# A helical minibinder on an L,D-transpeptidase domain

The binder covers a surface made of two stretches of a bacterial L,D-TPase catalytic domain-containing protein. One consists of loops rich in proline and charged residues. The other includes a short helix and presents several hydrophobic side chains.

Target sequence: MYKVLLIGFLVCQLAMADEQFLADSVLVDKSERKLYLLREGIKYREYSIALGPRPRGHKLHAGDERTPEGRYILDFKTEKSDFYKAIHISYPNEQDIKRASDIGAAPGGSIMIHGMPNNTTLPPELVQMFNWTDGCIAVTDQDMDEIWSAIKPGTPIDIRP

Starting binder: SLKKKLKKLIKELEDLLDEFEEEFGDDPDIVNPAFQPDSIKFTKKLLKKVRKKLDNGEADEEYMEQFIEPVKELIEKAKRAILEQAAHRRRRQ

Backbone model:
């Protein structure tokens, strides 16, 4: 009797902790170079990020080395990555595709939140110092583990200037 | 010109990273994590990519501007790191 109650109590506590850690949305502030996890409108975690080397302005086409701006979905997660782990951002949307087509270009794709290049460990201060991605959002591998466990596929992301 | 300025800054930083590696590359206790072997390797790869874009005419003003201040900052950090690492080694002797 007591053993069953103790196990049920522990399982309930673990489930409650998992729910409290899960983000219901993500905010990226490009000018601050920060990524925030939100729950019920409250920022409860923040991480330093690197962007593409053209950090101002919305991504217009493949190869422009810009990070998208606007509202998207974190639609799937993968461990098949040259950058540790990755979570896909649903760029391009229909507007992105049309905009690129109007200038005769491909919109690009495969914009991720991801860790560091495989077999590389960098201190946090270097992650934010340079915008070294092709347009993705990079974090340390340690921060990526936290973000990975906090995000369910389908979580909205808002990427602001 | 901005291109000439950035090329000069990149060369200065590369020279400081080479100096750090030459003096302290075998030291198991690097005080500043930004100058550990993996960090220097990453920085050199980035600088090589930037230099290639400059040489090929593929870097516009927006691209170049975003590297000026970070490269300047890392130059100053590298200068301090050389002095700090030398002092750290002396205290262990």
């Amino acid at each position: 009797m007591y053993k069953v109650l103790l196990i049920g109590f522990l399982v309930c506590q673990l489930a409650m902790a998992d729910e409290q850690f899960l983000a219901d949305s993500v905010l990226v502030d490009k000018s601050e170079r920060k990524l925030y996890l939100l729950r019920e409108g409250i920022k409860y975690r923040e991480y330093s990020i690197a962007l593409g080397p053209r950090p101002r302005g919305h991504k217009l086409h493949a190869g422009d080395e810009r990070t998208p701006e606007g509202r998207y979905i974190l639609d799937f997660k993968t461990e098949k990555s040259d950058f540790y782990k990755a979570i896909h951002i649903s760029y391009p949307n229909e507007q992105d595709i049309k905009r690129a087509s109007d200038i005769g270009a491909a919109p690009g794709g495969s914009i991720m939140i991801h860790g560091m290049p495989n077999n590389t460990t960098l201190p946090p201060e270097l992650v934010q110092m340079f915008n070294w991605t092709d347009g993705c959002i990079a974090v340390t591998d340690q921060d990526m583990d936290e973000i990975w466990s906090a995000i369910k596929p389908g979580t909205p992301i808002d990427i602001r200037p | 010109s901005l291109k000439k300025k950035l090329k000069k800054l990149i060369k200065e930083l590369e020279d400081l990273l080479d100096e750090f590696e030459e003096e302290f590359g075998d030291d198991p206790d690097i005080v500043n994590p930004a100058f550990q072997p993996d960090s220097i390797k990453f920085t050199k790869k980035l600088l090589k990519k930037v230099r290639k874009k400059l040489d090929n005419g593929e870097a516009d003003e927006e691209y170049m501007e975003q590297f000026i201040e970070p490269v300047k900052e890392l130059i100053e950090k590298a200068k301090r790191a050389i002095l700090e690492q030398a002092a750290h080694r002396r205290r262990r002797q």

Nothing here is measured in a lab: all structures and outcomes come from computational prediction. Each variant makes one edit to the binder and is compared with the working design, the best so far.

## Along helices 2 and 3

What does S39F do in helix 2?

The variant ranks higher and becomes the working design. Serine only grazes target L122, P123 and L126, whereas phenylalanine rests against P123, L126 and V127. Binder F42 also reaches target V127, though a few nearby contacts disappear. The ring probably covers a hydrophobic patch that serine leaves open.

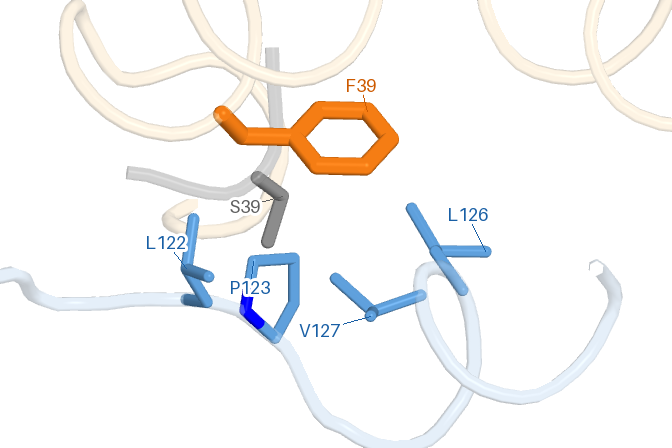
S39F beside target L122, P123, L126 and V127, with the old side chain gray, the new one orange and target residues blue. The close-ups each come from a single predicted structure, whose polar contacts are dashed; some don't hold up in repeat predictions, and the text doesn't count them.

How does L83A, late in helix 3, compare?

The ranking is essentially unchanged, so leucine stays. Neither side chain makes lasting contact with the target, which likely explains the indifference.

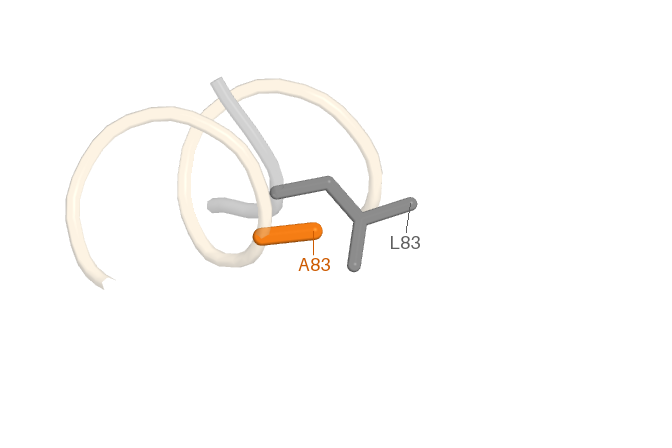
L83A, with no target residue near enough to draw.

What follows from K53I in helix 2?

Computed binding goes down sharply. Lysine forms a salt bridge with target E65, which isoleucine merely brushes. Despite new contacts elsewhere, the bridges from binder D60 to target R54 and binder E62 to target R66 also vanish. The lysine may help hold this charged region in register.

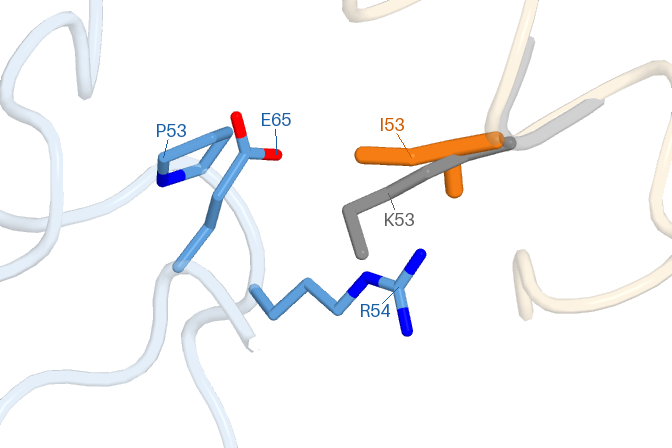
K53I near target P53, R54 and E65, with the old binder overlaid on the new pose.

## Helix 3 and the start of helix 2

How does E62G fare early in helix 3?

It ranks lower. Glutamate lies along target R54, P55 and R56, hydrogen-bonds to the R56 backbone and pairs with R66. Glycine keeps only a faint touch on P55 and R56. Losing the side chain probably costs both packing and polar contacts, and glycine may loosen the helix.

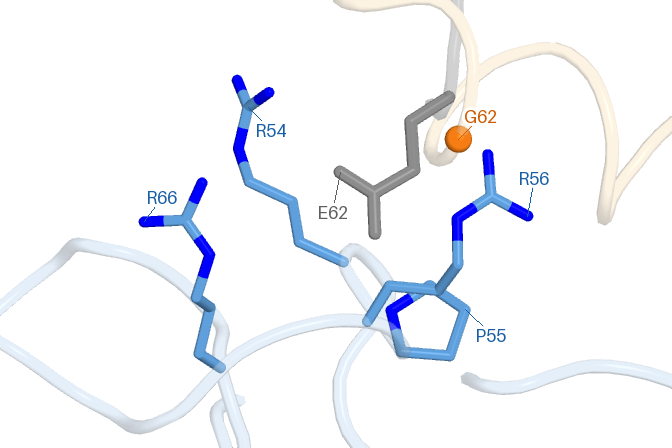
E62G with target R54, P55, R56 and R66.

What happens with L74K, farther along that helix?

The modelled interface deteriorates severely. Leucine sits against target F130, but with lysine the binder cannot be placed with confidence, so its new contacts are unknown. A charge is plausibly hard to accommodate beside that aromatic ring.

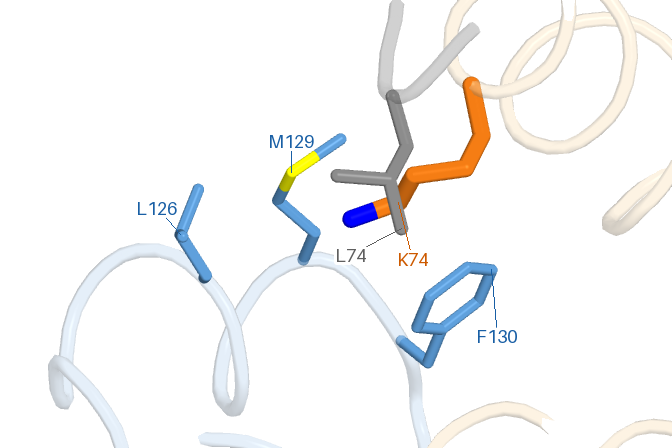
L74K with target L126, M129 and F130.

Does D38P in helix 2 make a difference?

The variant ranks about level and is not kept. Aspartate touches target T120 and hydrogen-bonds to the T121 backbone, while proline only skims this loop. Binder Q66 gains contacts with target P55 and N131, so the lost bond may be either dispensable or offset.

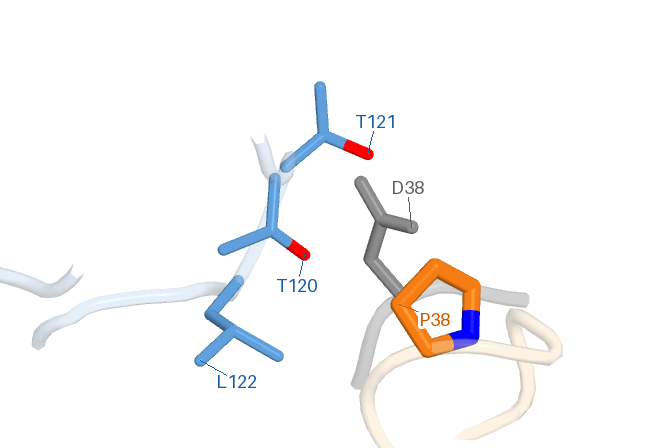
D38P with target T120, T121 and L122.

What is the effect of E62Q?

It is predicted to boost binding and joins S39F in the working design. Glutamine gives up the salt bridge to target R66 and the P55 contact, but still lies on R54 and R56 and bonds to the R56 backbone. Binder D60 now also packs against target R54, and binder Q66 bonds to the backbone of target N131. Together with the glycine result, this suggests that reach and hydrogen bonding matter more here than charge.

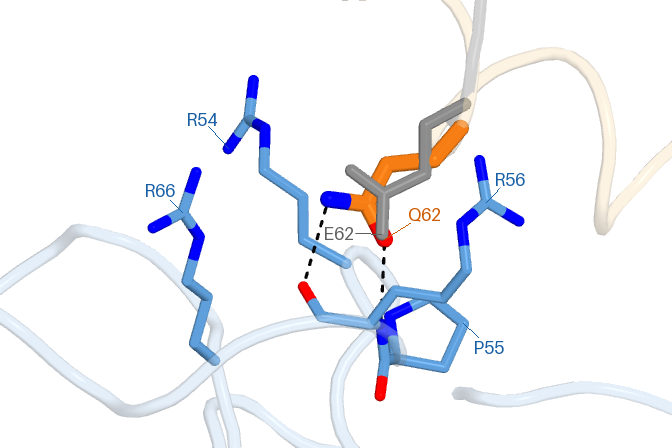
E62Q with target R54, P55, R56 and R66.

## Around the target's short helix

What about A34V, in the loop before helix 2?

The modelled interface improves, and valine is carried forward. Both side chains contact target L126. With valine, binder P33 also settles onto target P123 and L126, and binder F39 reaches target L122, though Q66 loses its bond to the N131 backbone. The extra nonpolar bulk seems to tighten this cluster.

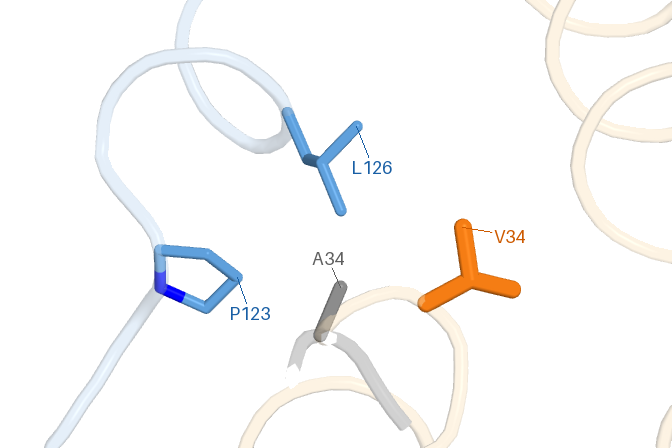
A34V with target P123 and L126.

How does the design respond to F67S in helix 3?

It ranks far lower. Phenylalanine spans target P53 and F130, linking the two stretches of the site, while serine holds no stable contact. The small polar group probably leaves a gap between them.

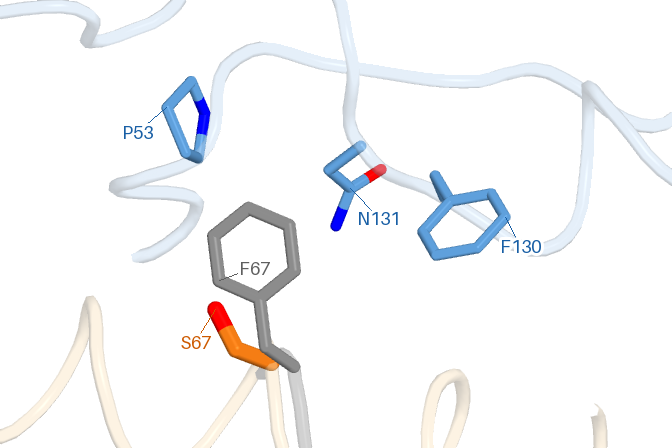
F67S with target P53, F130 and N131.

What does E73Y bring to the same helix?

Computed binding goes down. Tyrosine leans on target M129 just as glutamate does, gaining no new partner. Binder P33 loses target L126, and binder Q66 loses target P55 and shifts its bond to the N131 backbone. These changes offer no clear explanation.

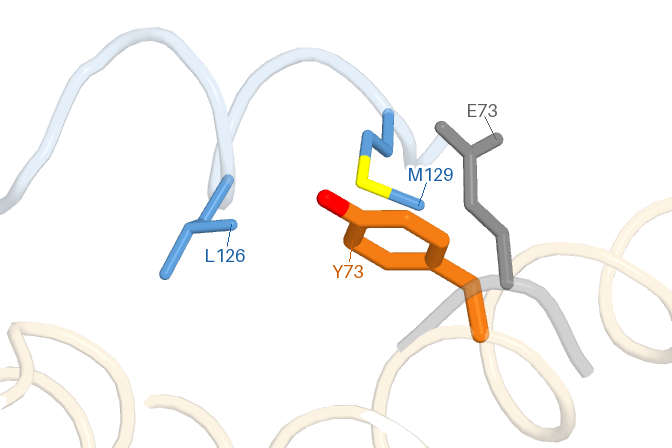
E73Y with target L126 and M129.

Where does F39N leave the design?

It is predicted to diminish binding greatly. Asparagine retains target L122 and L126 and bonds to the T121 backbone, but loses the ring's contacts with P123 and V127. Binder P33 leaves the patch, and binder D38 loses its own T121 bond. A hydrogen bond appears to be a poor substitute for hydrophobic coverage.

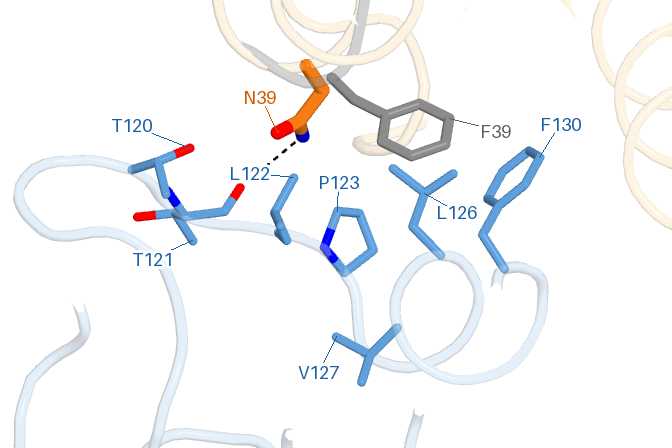
F39N with target T120–P123, L126, V127 and F130.

## Helix 3 and the binder's loops

What comes of L74D?

The variant ranks much lower. As with lysine, no reliable binding arrangement emerges to replace the one with leucine on target F130. Charge of either sign seems unsuited to this position.

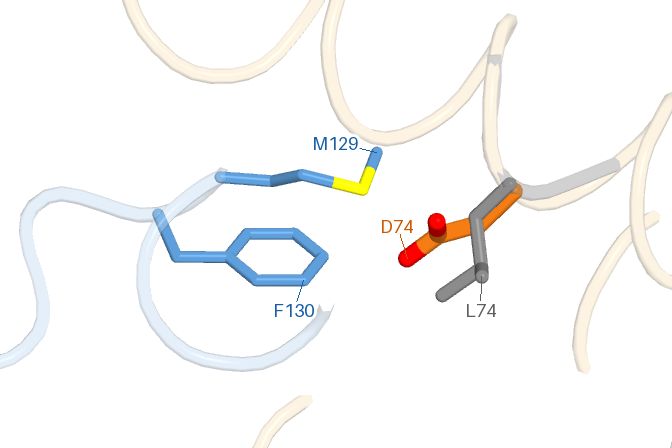
L74D near target M129 and F130, with the variant overlaid on the earlier design's pose.

How does P70M play out in helix 3?

Computed binding goes down steeply. Methionine contacts target M129 and F130, as proline does, and binder F42, L74 and K77 gain contacts in that area. However, binder F39 loses target V127, F42 loses W132, and D38 loses its bond to T121. The longer side chain may disturb how helix 2 sits.

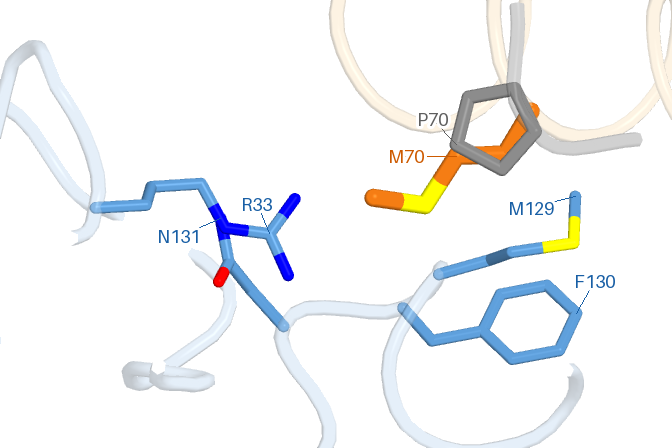
P70M with target R33, M129, F130 and N131.

What does D60G do in the loop before helix 3?

The modelled interface deteriorates. Aspartate both packs against target R54 and forms a salt bridge with it, whereas glycine scarcely reaches it. Losing that charge pair is the likely cost, perhaps along with added loop flexibility.

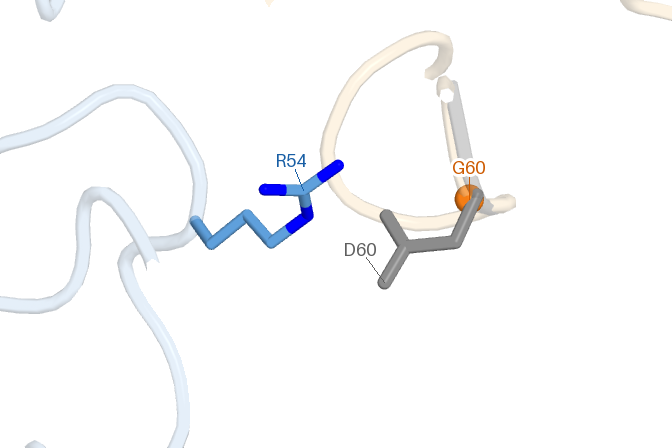
D60G with target R54.

How does V34D compare?

It is predicted to diminish binding substantially. Aspartate keeps valine's contact with target L126 and adds P123, but binder P33 loses both, and binder F39 loses target L122. A new salt bridge from binder K49 to target E65 does not rescue it. A carboxylate probably disrupts the nonpolar cluster that valine supports.

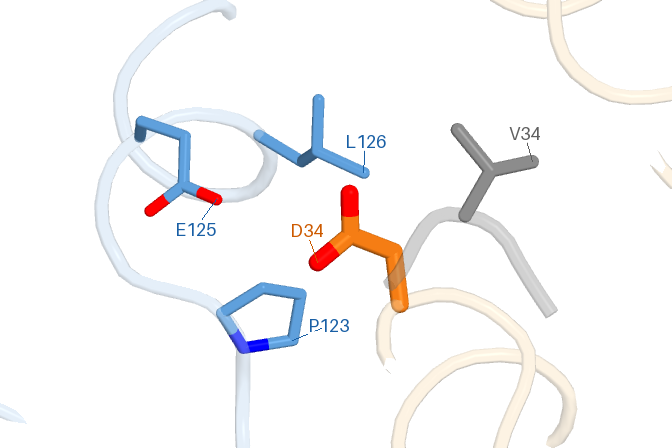
V34D with target P123, E125 and L126.

## The target-facing sides of helices 2 and 3

What is the result of F39Q?

The variant ranks far lower. Glutamine keeps target L122 and P123 and bonds to the T121 backbone, but gives up L126 and V127. Serine, asparagine and glutamine all lack phenylalanine's V127 contact, suggesting that this patch needs a large nonpolar group.

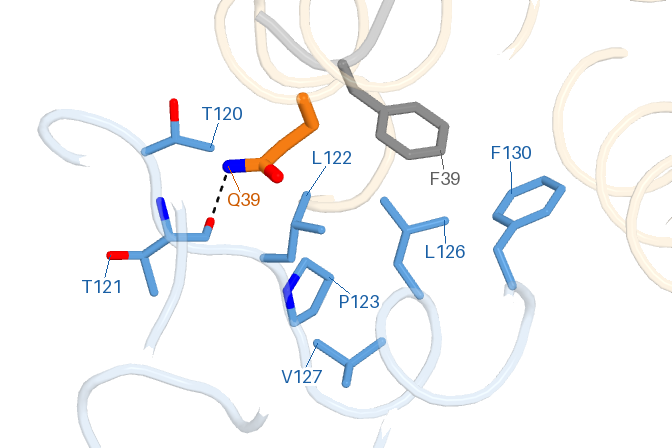
F39Q with target T120–P123, L126, V127 and F130.

How does L74F turn out?

Computed binding goes down, though less drastically than in the charged variants. Phenylalanine adds target L126 and M129 to leucine's F130 contact, while binder P33 loses L126. The ring may crowd the site, which would make size important here as well as hydrophobicity.

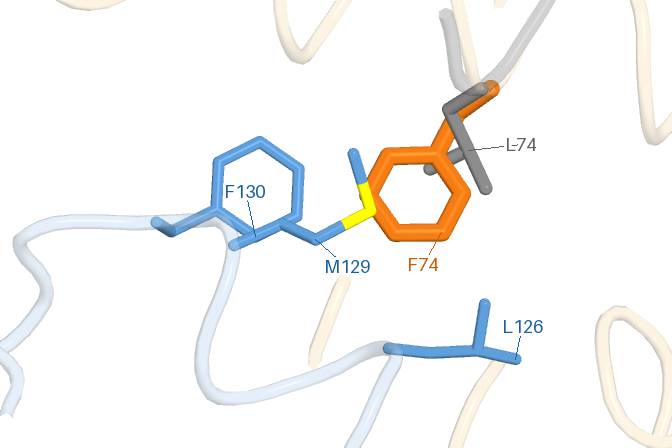
L74F with target L126, M129 and F130.

What does E65D change in helix 3?

Computed binding holds roughly steady, and glutamate stays. The binder's glutamate forms a salt bridge with target R56, which the shorter aspartate hardly reaches. That bridge apparently contributes little.

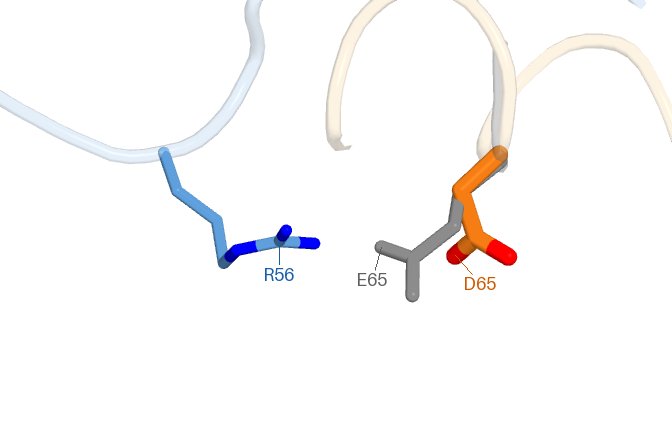
E65D with target R56.

## The whole interface

The best design combines A34V+S39F+E62Q. It ranks far higher than the starting binder, and its interface is predicted with confidence.

Final binder: SLKKKLKKLIKELEDLLDEFEEEFGDDPDIVNPVFQPDFIKFTKKLLKKVRKKLDNGEADEQYMEQFIEPVKELIEKAKRAILEQAAHRRRRQ

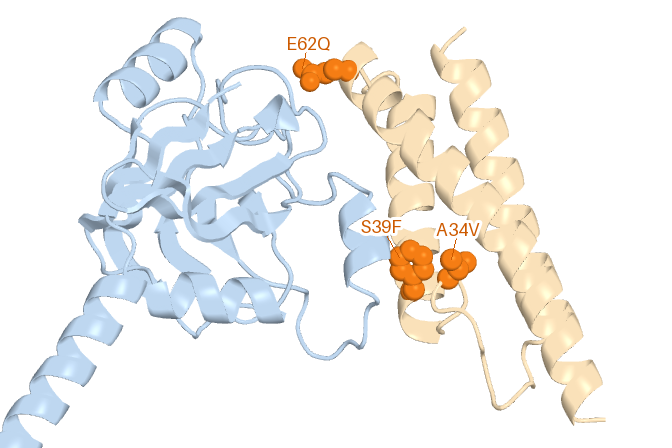
The final complex, with the target pale blue, the binder pale orange and side chains that differ from the start as orange spheres.

The predictions favor well-fitted nonpolar side chains over the target's hydrophobic surface. Binder position 39 does best with an aromatic ring on target L122, P123, L126 and V127, supported by valine at binder position 34. Around target F130, the preferred binder residues are an aromatic F67 that also reaches target P53, a compact P70 and an aliphatic L74.

At the charged loops, the predictions favor binder K53 paired with target E65, and binder D60 paired with target R54. Binder position 62 prefers a long, neutral polar side chain that bonds to the backbone of target R56. Binder positions 38, 65 and 83 tolerate the substitutions tried.

The edits to avoid, by these predictions, are polar side chains at binder positions 39 and 67, a negative charge at 34, either charge at 74, isoleucine at 53, glycine at 60 or 62, and extra bulk at 70, 73 or 74.